# Shaping a nanobody against an Xcc1710-like protein

The target is an Xcc1710-like domain-containing protein from Pseudomonadota.

Target sequence: MKLTLETSAANLISAWEPDAIRVGKNWLRGHLILSSQHIIRDWAVTAPEALQAHDLKPAIDLGPKIILLGTGNRMVLPDINLMTELASQGIGLEIMDTPAACRTYNVLIHEYRDVVAALFIG

Starting nanobody, numbered sequentially along the chain: QVQLVESGGGLVQAEGSLRLSCLVSGDTSGIIIYGWYRQAPGKQREFVARIILRVSIEYADSVRGRFTISKDNSKKTLYLQMGSLQPEDTAVYYCRLRLFSDYWGQGTQVTVSS

This is the structural model for those sequences.
Amino acid sequence: MKLTLETSAANLISAWEPDAIRVGKNWLRGHLILSSQHIIRDWAVTAPEALQAHDLKPAIDLGPKIILLGTGNRMVLPDINLMTELASQGIGLEIMDTPAACRTYNVLIHEYRDVVAALFIG
Amino acid sequence: QVQLVESGGGLVQAEGSLRLSCLVSGDTSGIIIYGWYRQAPGKQREFVARIILRVSIEYADSVRGRFTISKDNSKKTLYLQMGSLQPEDTAVYYCRLRLFSDYWGQGTQVTVSS
């Protein structure tokens, strides 16, 4: 196990509430994008139903193979064209509620650094 | 609880093919990673192939192009199609499922003779 990467570099989600997530020791509010190395605050989106591919550009620019889309406190399906557009760029889009996205992100980031979480929070 | 049973191993000649199966029983909701690993005598267990969620498949460099991982959700079975087998592929092959915990099968022996 590569303990050094898990303890020194990776952003892990340590707790989740309906209106916040905890990354490391910090509680973060507002919609955000998260990878092992980066936190992008102030993700300017309104609702998962209205999400478009250009809204995911900050996540895409981090170079992931997988984007986990957390749609908030309940599962919401965005436009089907979103998955197709990301797939054309070699990116798998996985859609789930935000608590599931947090848990899935944590499992993947220990073994796989090409994952980005795009999270609706609150 | 989840149980994994591998099958399909055996003795095969170099350049031959085998298909390994991993039958999954129990509650499989929430599986994040489906994988195959192998362990040759005296060596550490090493990654072979995995499916991450529904969208990403990865292979170890040593098997890329020769092995194919797949799953059949209706049969609850994970497969590893192994082609162009070489003696260096000789190992015990394990299937792995990751949910909240790791689940490992007991392994199936693959022996590739020259």

Nothing here rests on measurement: every structure and every effect on binding is a computed prediction.

## Round 1: V55S

How would you characterise the effect of V55S on binding?

Prediction: binding improves. In the binder's CDR2 loop, V55 lies against the target's I66, G92 and E94. Serine trades those contacts for a hydrogen bond to E94, while the binder's R50 loses its salt bridge to target E111. A small hydroxyl-bearing side chain probably suits this acidic neighbour better than a hydrocarbon does. The variant becomes the parent sequence, on which the next swaps are made.

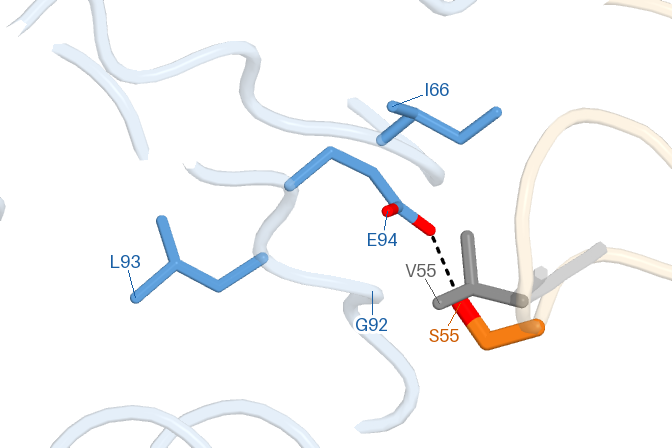
V55S beside target I66, G92, L93 and E94, with the old side chain gray, the new one orange and target residues blue. Only one of the repeated predictions is pictured each time, with dashes for its possible hydrogen bonds; the text counts only contacts that most of the models share.

## Round 2: I32L/I52V/S55Y

Will I32L/I52V/S55Y let the binder engage the target more strongly?

Prediction: no, less strongly. The binder's I32, in CDR1, covers T104, V107 and L108 on a target helix, but leucine misses L108. V52 keeps isoleucine's partners, target I66, L108 and Y112, while Y55 gives up the hydrogen bond to E94. New contacts from binder L53 to target L108 and binder E58 to target K65 apparently do not compensate. Any of the swaps could be responsible, and the parent sequence stays.

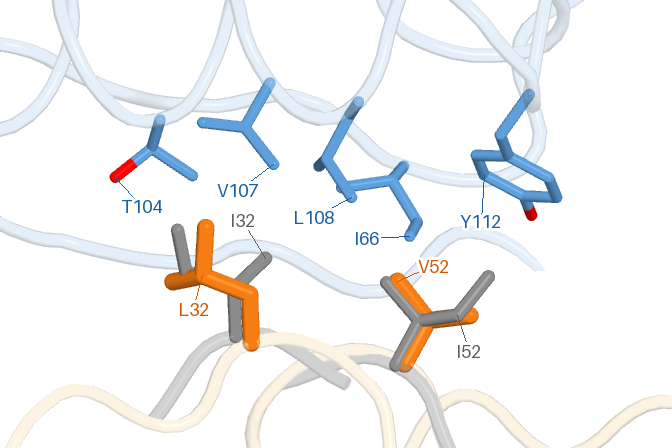
I52V and I32L with target I66, T104, V107, L108 and Y112.

## Round 3: E58D/L99S/F100Y

Is E58D/L99S/F100Y worth pursuing for binding?

Prediction: yes, it binds better. In the binder's CDR3, Y100 keeps phenylalanine's contacts with target R103 and V107 and adds a hydrogen bond to R103. Position 99 only grazes V107 either way. The shorter D58 loses a hydrogen bond and most of its contact with target Y112, while binder S55 settles against target E94. Tyrosine's hydroxyl is a plausible source of the gain, though it is not tested alone. All three swaps carry forward.

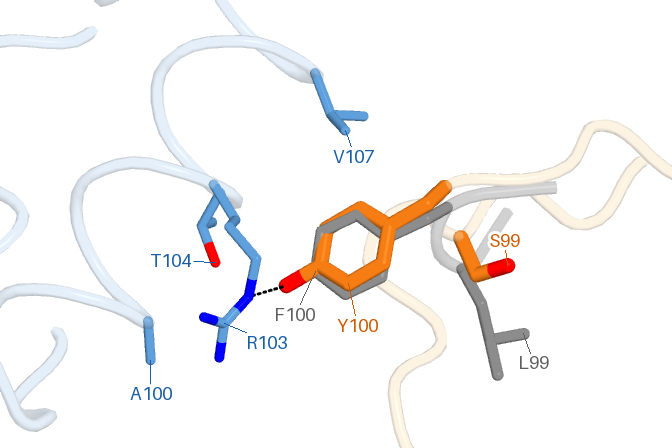
F100Y and L99S near target A100, R103, T104 and V107.

## Round 4: I32Y/R54H/D58W

What does I32Y/R54H/D58W do to binding?

Prediction: binding suffers badly, and the variant cannot be placed reliably on the target. In the parent sequence, I32 fits against the target helix, R54 makes a backbone hydrogen bond to target E94, and D58 just brushes target Y112. Large rings at 32 and 58 may crowd the interface, and histidine lacks arginine's reach, but these are guesses without a dependable structure. The swaps are dropped.

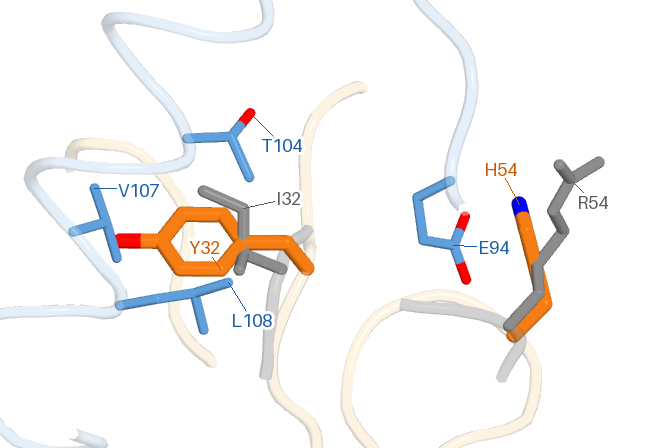
I32Y and R54H laid onto the parent's pose, with target E94, T104, V107 and L108.

## Round 5: I31T/S56V

Does I31T/S56V give a stronger hold on the target?

Prediction: yes, a stronger one. Binder position 31, in CDR1, has no lasting contact with the target before or after. In CDR2, S56 touches target I66, and valine reaches K65 as well. Its branched side chain may cover I66 and the hydrocarbon stem of the lysine more fully, although an indirect contribution from T31 remains possible. Both swaps join the parent sequence.

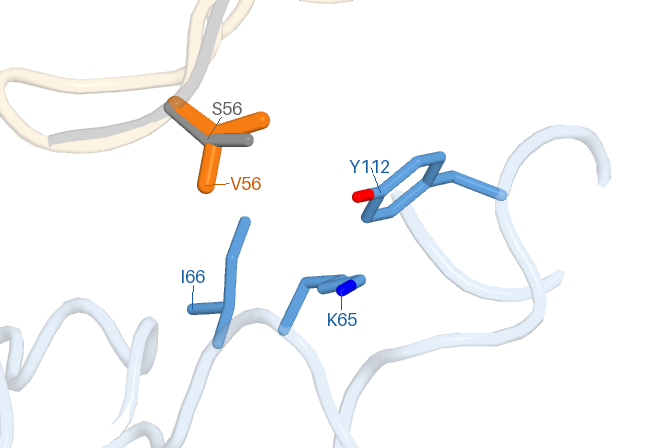
S56V with target K65, I66 and Y112.

## Round 6: R54D/V56I/R96M

Is R54D/V56I/R96M a variant to pursue?

Prediction: no, it binds far worse, with no trustworthy placement on the target. In the parent sequence, R54 bonds to target E94, V56 meets target K65 and I66, and R96 in CDR3 forms a salt bridge with target E111. Aspartate would bring negative charge toward E94, and methionine cannot form a salt bridge. Removing two positive charges opposite glutamates is a likely cause, though the larger I56 could contribute. Nothing is kept.

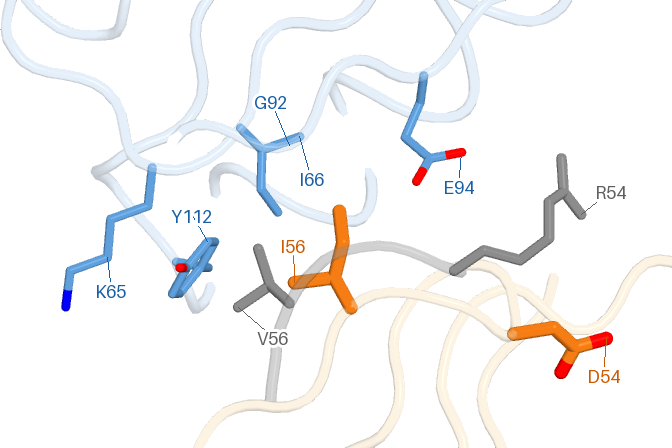
V56I and R54D with target K65, I66, G92, E94 and Y112.

## Round 7: Y34L/V56T

How does binding respond to Y34L/V56T?

Prediction: binding improves. Neither tyrosine nor leucine at binder position 34, in CDR1, touches the target consistently. T56, similar in shape to valine but more polar, keeps target I66 and lets go of K65. The binder's D58 now rests against target Y112, while S55 loses its hydrogen bond to target E94, so that bond seems dispensable. These contacts do not clearly explain the gain. The pair carries forward.

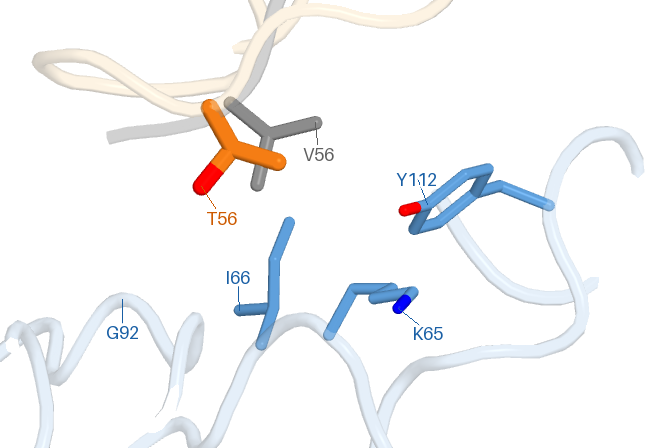
V56T with target K65, I66, G92 and Y112.

## Round 8: R54A/Y100R

Will R54A/Y100R make the binder engage more strongly?

Prediction: no, less strongly. By now the binder's R54 is well anchored to a target strand. It lies along E94, forms a salt bridge and a backbone hydrogen bond with it, and also bonds to the backbone of L93. Alanine retains none of this. At binder position 100, arginine replaces tyrosine's hydrogen bond and packing with a positive charge close to the target's positive R103. Both changes look costly, and the parent sequence stands.

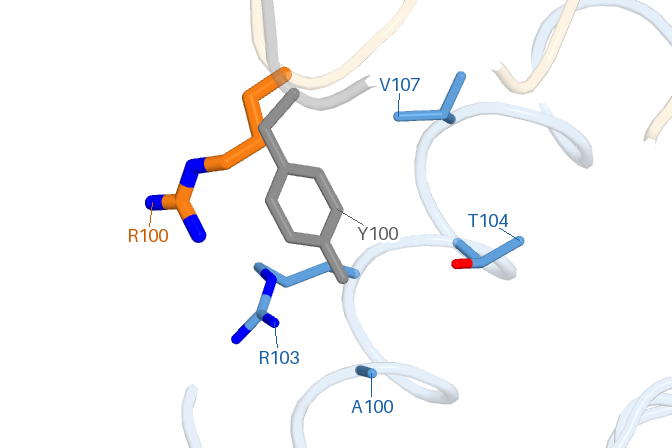
Y100R with target A100, R103, T104 and V107.

## Round 9: L53A

Is the L53A variant worth pursuing for binding?

Prediction: no, it binds much worse. The binder's L53, in CDR2, spans E94 on the target strand and T104 on the helix, whereas alanine reaches only E94. Binder S55 and T56 gain hydrogen bonds to E94, and R50 loses one to the backbone of target E111. Because this swap comes alone, the large loss traces to position 53. Leucine probably fills space between strand and helix in a way that extra polar bonds cannot replace, and it stays.

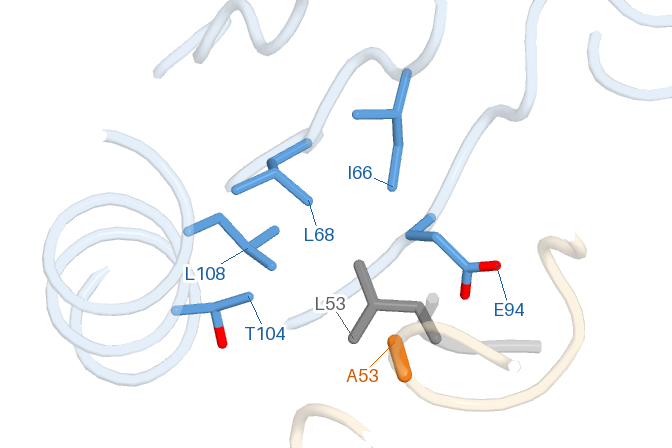
L53A with target I66, L68, E94, T104 and L108.

## Round 10: I32T/S55T/D58I

How would you characterise the effect of I32T/S55T/D58I?

Prediction: binding suffers heavily. The binder's T32 still meets target V107 and L108 but loses T104. Position 55 remains at the fringe of target E94, and I58 touches target Y112 as aspartate does. A smaller, more polar residue at 32 may cover the helix poorly, yet the contacts change too little to explain so large a drop. The parent sequence is retained.

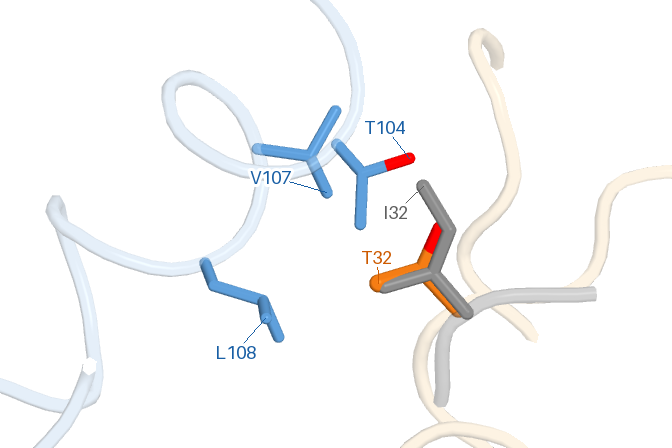
I32T with target T104, V107 and L108.

## Round 11: I32L/L53P/Y100Q

Can I32L/L53P/Y100Q tighten the binder's grip?

Prediction: no, the grip is far weaker, and no reliable binding arrangement emerges. All three binder positions touch the target helix in the parent sequence: I32 at T104, V107 and L108, L53 at T104, and Y100 at R103. Proline shortens the side chain that mattered in round 9 and constrains the backbone, while glutamine removes an aromatic ring. Either could contribute, as could the altered branching at 32. None is adopted.

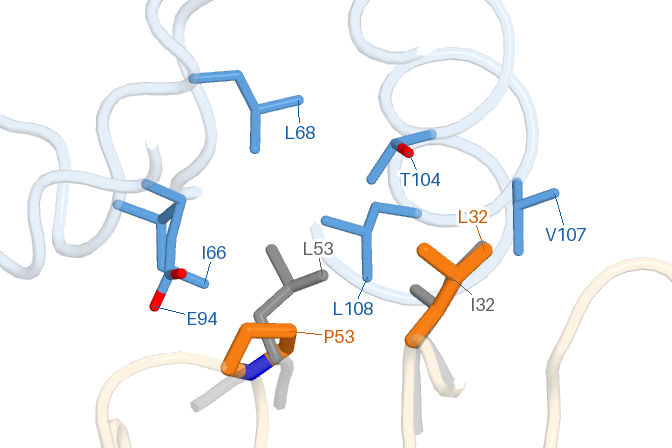
L53P and I32L laid onto the parent's pose, with target I66, L68, E94, T104, V107 and L108.

## Round 12: I33L/R54L

Does I33L/R54L merit pursuing?

Prediction: no, it binds worse. Binder position 33, in CDR1, touches target L108 with either side chain. L54, however, loses all of arginine's contacts with target L93 and E94, although binder S55 regains its hydrogen bond to E94. Read alongside round 8, this suggests that a nonpolar side chain, small or large, cannot stand in for arginine's charge and hydrogen bonding, though neither round isolates it. The parent sequence is unchanged.

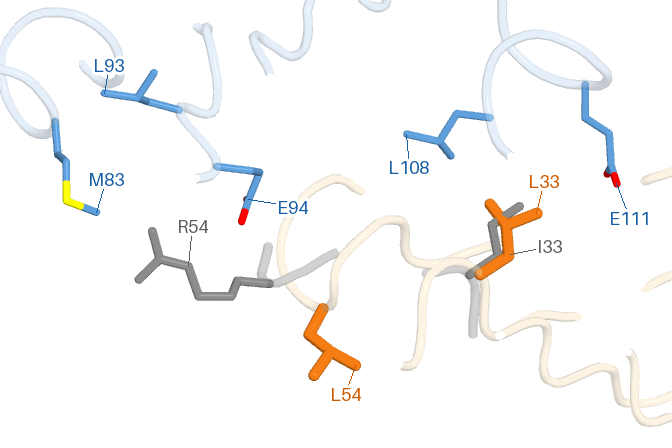
R54L and I33L with target M83, L93, E94, L108 and E111.

## Round 13: I52L/R98S/Y100W

What effect does I52L/R98S/Y100W have on binding?

Prediction: binding suffers greatly, and the binder shifts on the target. Its L52 keeps target I66 but exchanges L108 and Y112 for E94. S98 nearly loses target V107, and W100 touches target R103 without tyrosine's hydrogen bond. Binder I32 slides from V107 and L108 toward R103, I33 moves from L108 to V107, and framework Y37 comes against target E111. Three isoleucine positions thus abandon L108, which may explain the loss, but no single swap can be blamed. All are discarded.

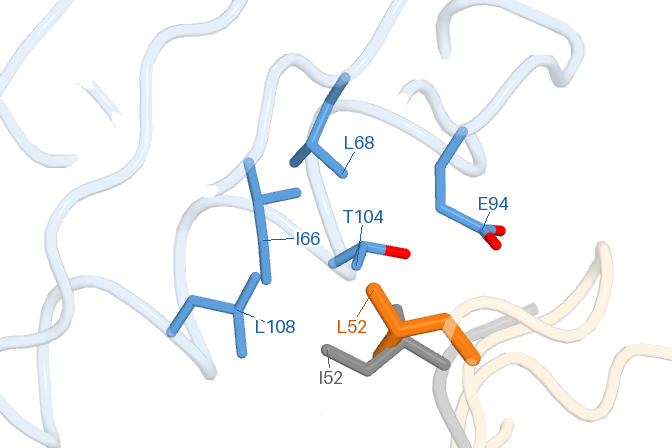
I52L, with the parent laid onto the new pose, beside target I66, L68, E94, T104 and L108.

## Round 14: R98F

Will R98F let the binder engage the target more strongly?

Prediction: no, less strongly. Both arginine and phenylalanine at this CDR3 position lie against target V107, and the binder's S99 even gains a backbone hydrogen bond to target R103. A nonpolar ring beside valine sounds reasonable, and the contacts do not explain why it fares worse. Arginine's flexibility or charge may matter. R98 remains.

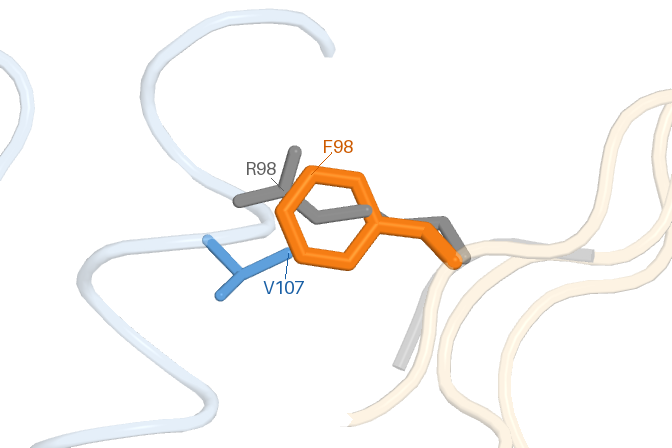
R98F beside target V107.

## Round 15: G30S/S55Y/T56I

Is G30S/S55Y/T56I worth taking further?

Prediction: no, it binds far worse. Binder position 30, in CDR1, stays clear of the target, and Y55 skims target E94 just as serine does. I56 adds target G92 to its I66 contact. Meanwhile, binder R50 and R54 lose backbone hydrogen bonds with target E111 and E94, respectively. Added bulk may unsettle CDR2, although losing glycine's flexibility could also count. The parent sequence holds.

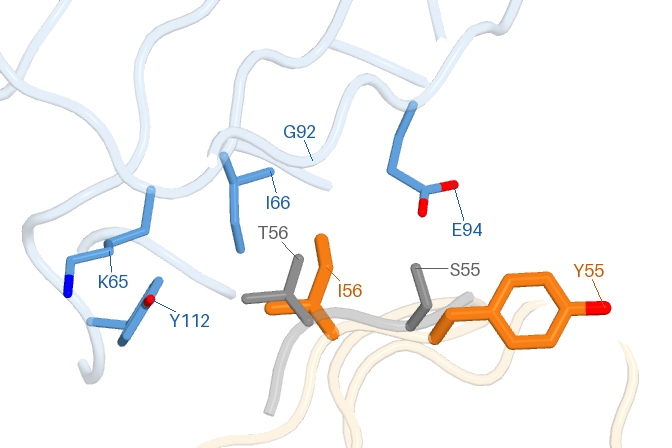
T56I and S55Y with target K65, I66, G92, E94 and Y112.

## Round 16: I52Y/T56F

How would you characterise the effect of I52Y/T56F on binding?

Prediction: binding suffers severely. The binder's Y52 keeps target L108 and Y112 but loses I66, which F56 still touches. The disturbance spreads: binder I33 leaves target L108 for E111, L53 loses target T104, and R54 loses its backbone hydrogen bond to target E94. Together, the two rings seem too bulky to let their neighbours seat properly. Neither is kept.

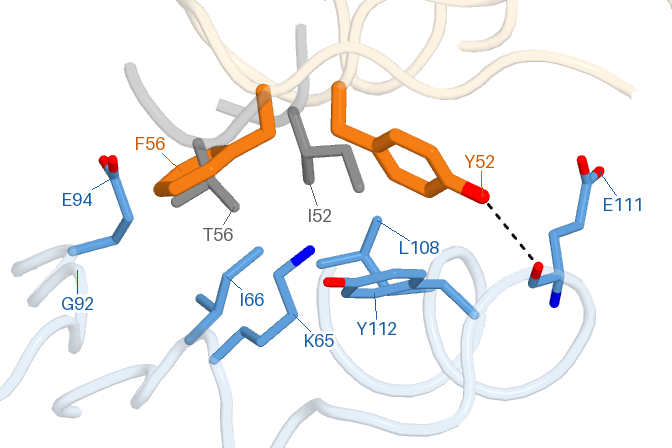
I52Y and T56F with target K65, I66, G92, E94, L108, E111 and Y112.

## The resulting design

The best design comes from round 7 and carries I31T/Y34L/V55S/S56T/E58D/L99S/F100Y relative to the start. It is predicted to bind far better than the starting nanobody, and its interface is modelled with confidence.

Final sequence: QVQLVESGGGLVQAEGSLRLSCLVSGDTSGTIILGWYRQAPGKQREFVARIILRSTIDYADSVRGRFTISKDNSKKTLYLQMGSLQPEDTAVYYCRLRSYSDYWGQGTQVTVSS

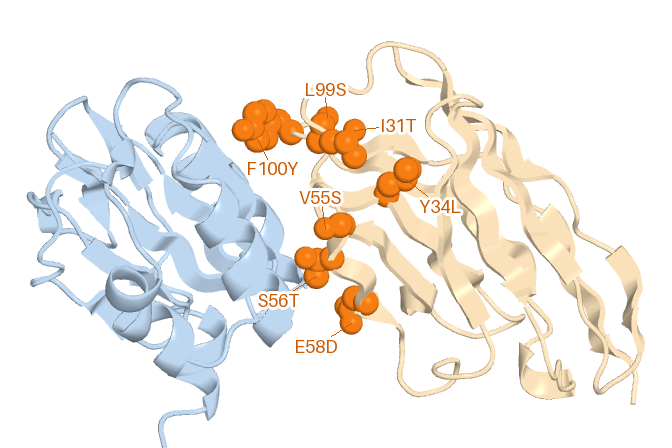
The whole final complex, with the target pale blue, the binder pale orange and side chains that differ from the start as orange spheres.

## What does this target want from a binder?

The predictions favor a core of medium-sized aliphatic side chains. Binder I32 and I33 cover the target helix around L108, I52 links target I66, L108 and Y112, and L53 spans target E94 and T104. The case for L53 is the most direct, since it is tested alone.

Around that core, they favor positive charges facing the target's glutamates: binder R54 at E94, and R50 and R96 at E111, where framework Y37 adds a hydrogen bond. Binder Y100 offers target R103 a ring and a hydroxyl, and arginine is preferred to phenylalanine at 98, beside target V107. Small residues suit the rest of CDR2, with serine at 55, threonine at 56 against target I66, and aspartate at 58 against target Y112.

The predictions argue against shrinking L53, reshaping I32 or I52, adding bulk at 55 or 56, removing the arginines, and placing like charges opposite target E94 or R103. Most of these warnings come from combined swaps, so they are firmer as a pattern than for any one position.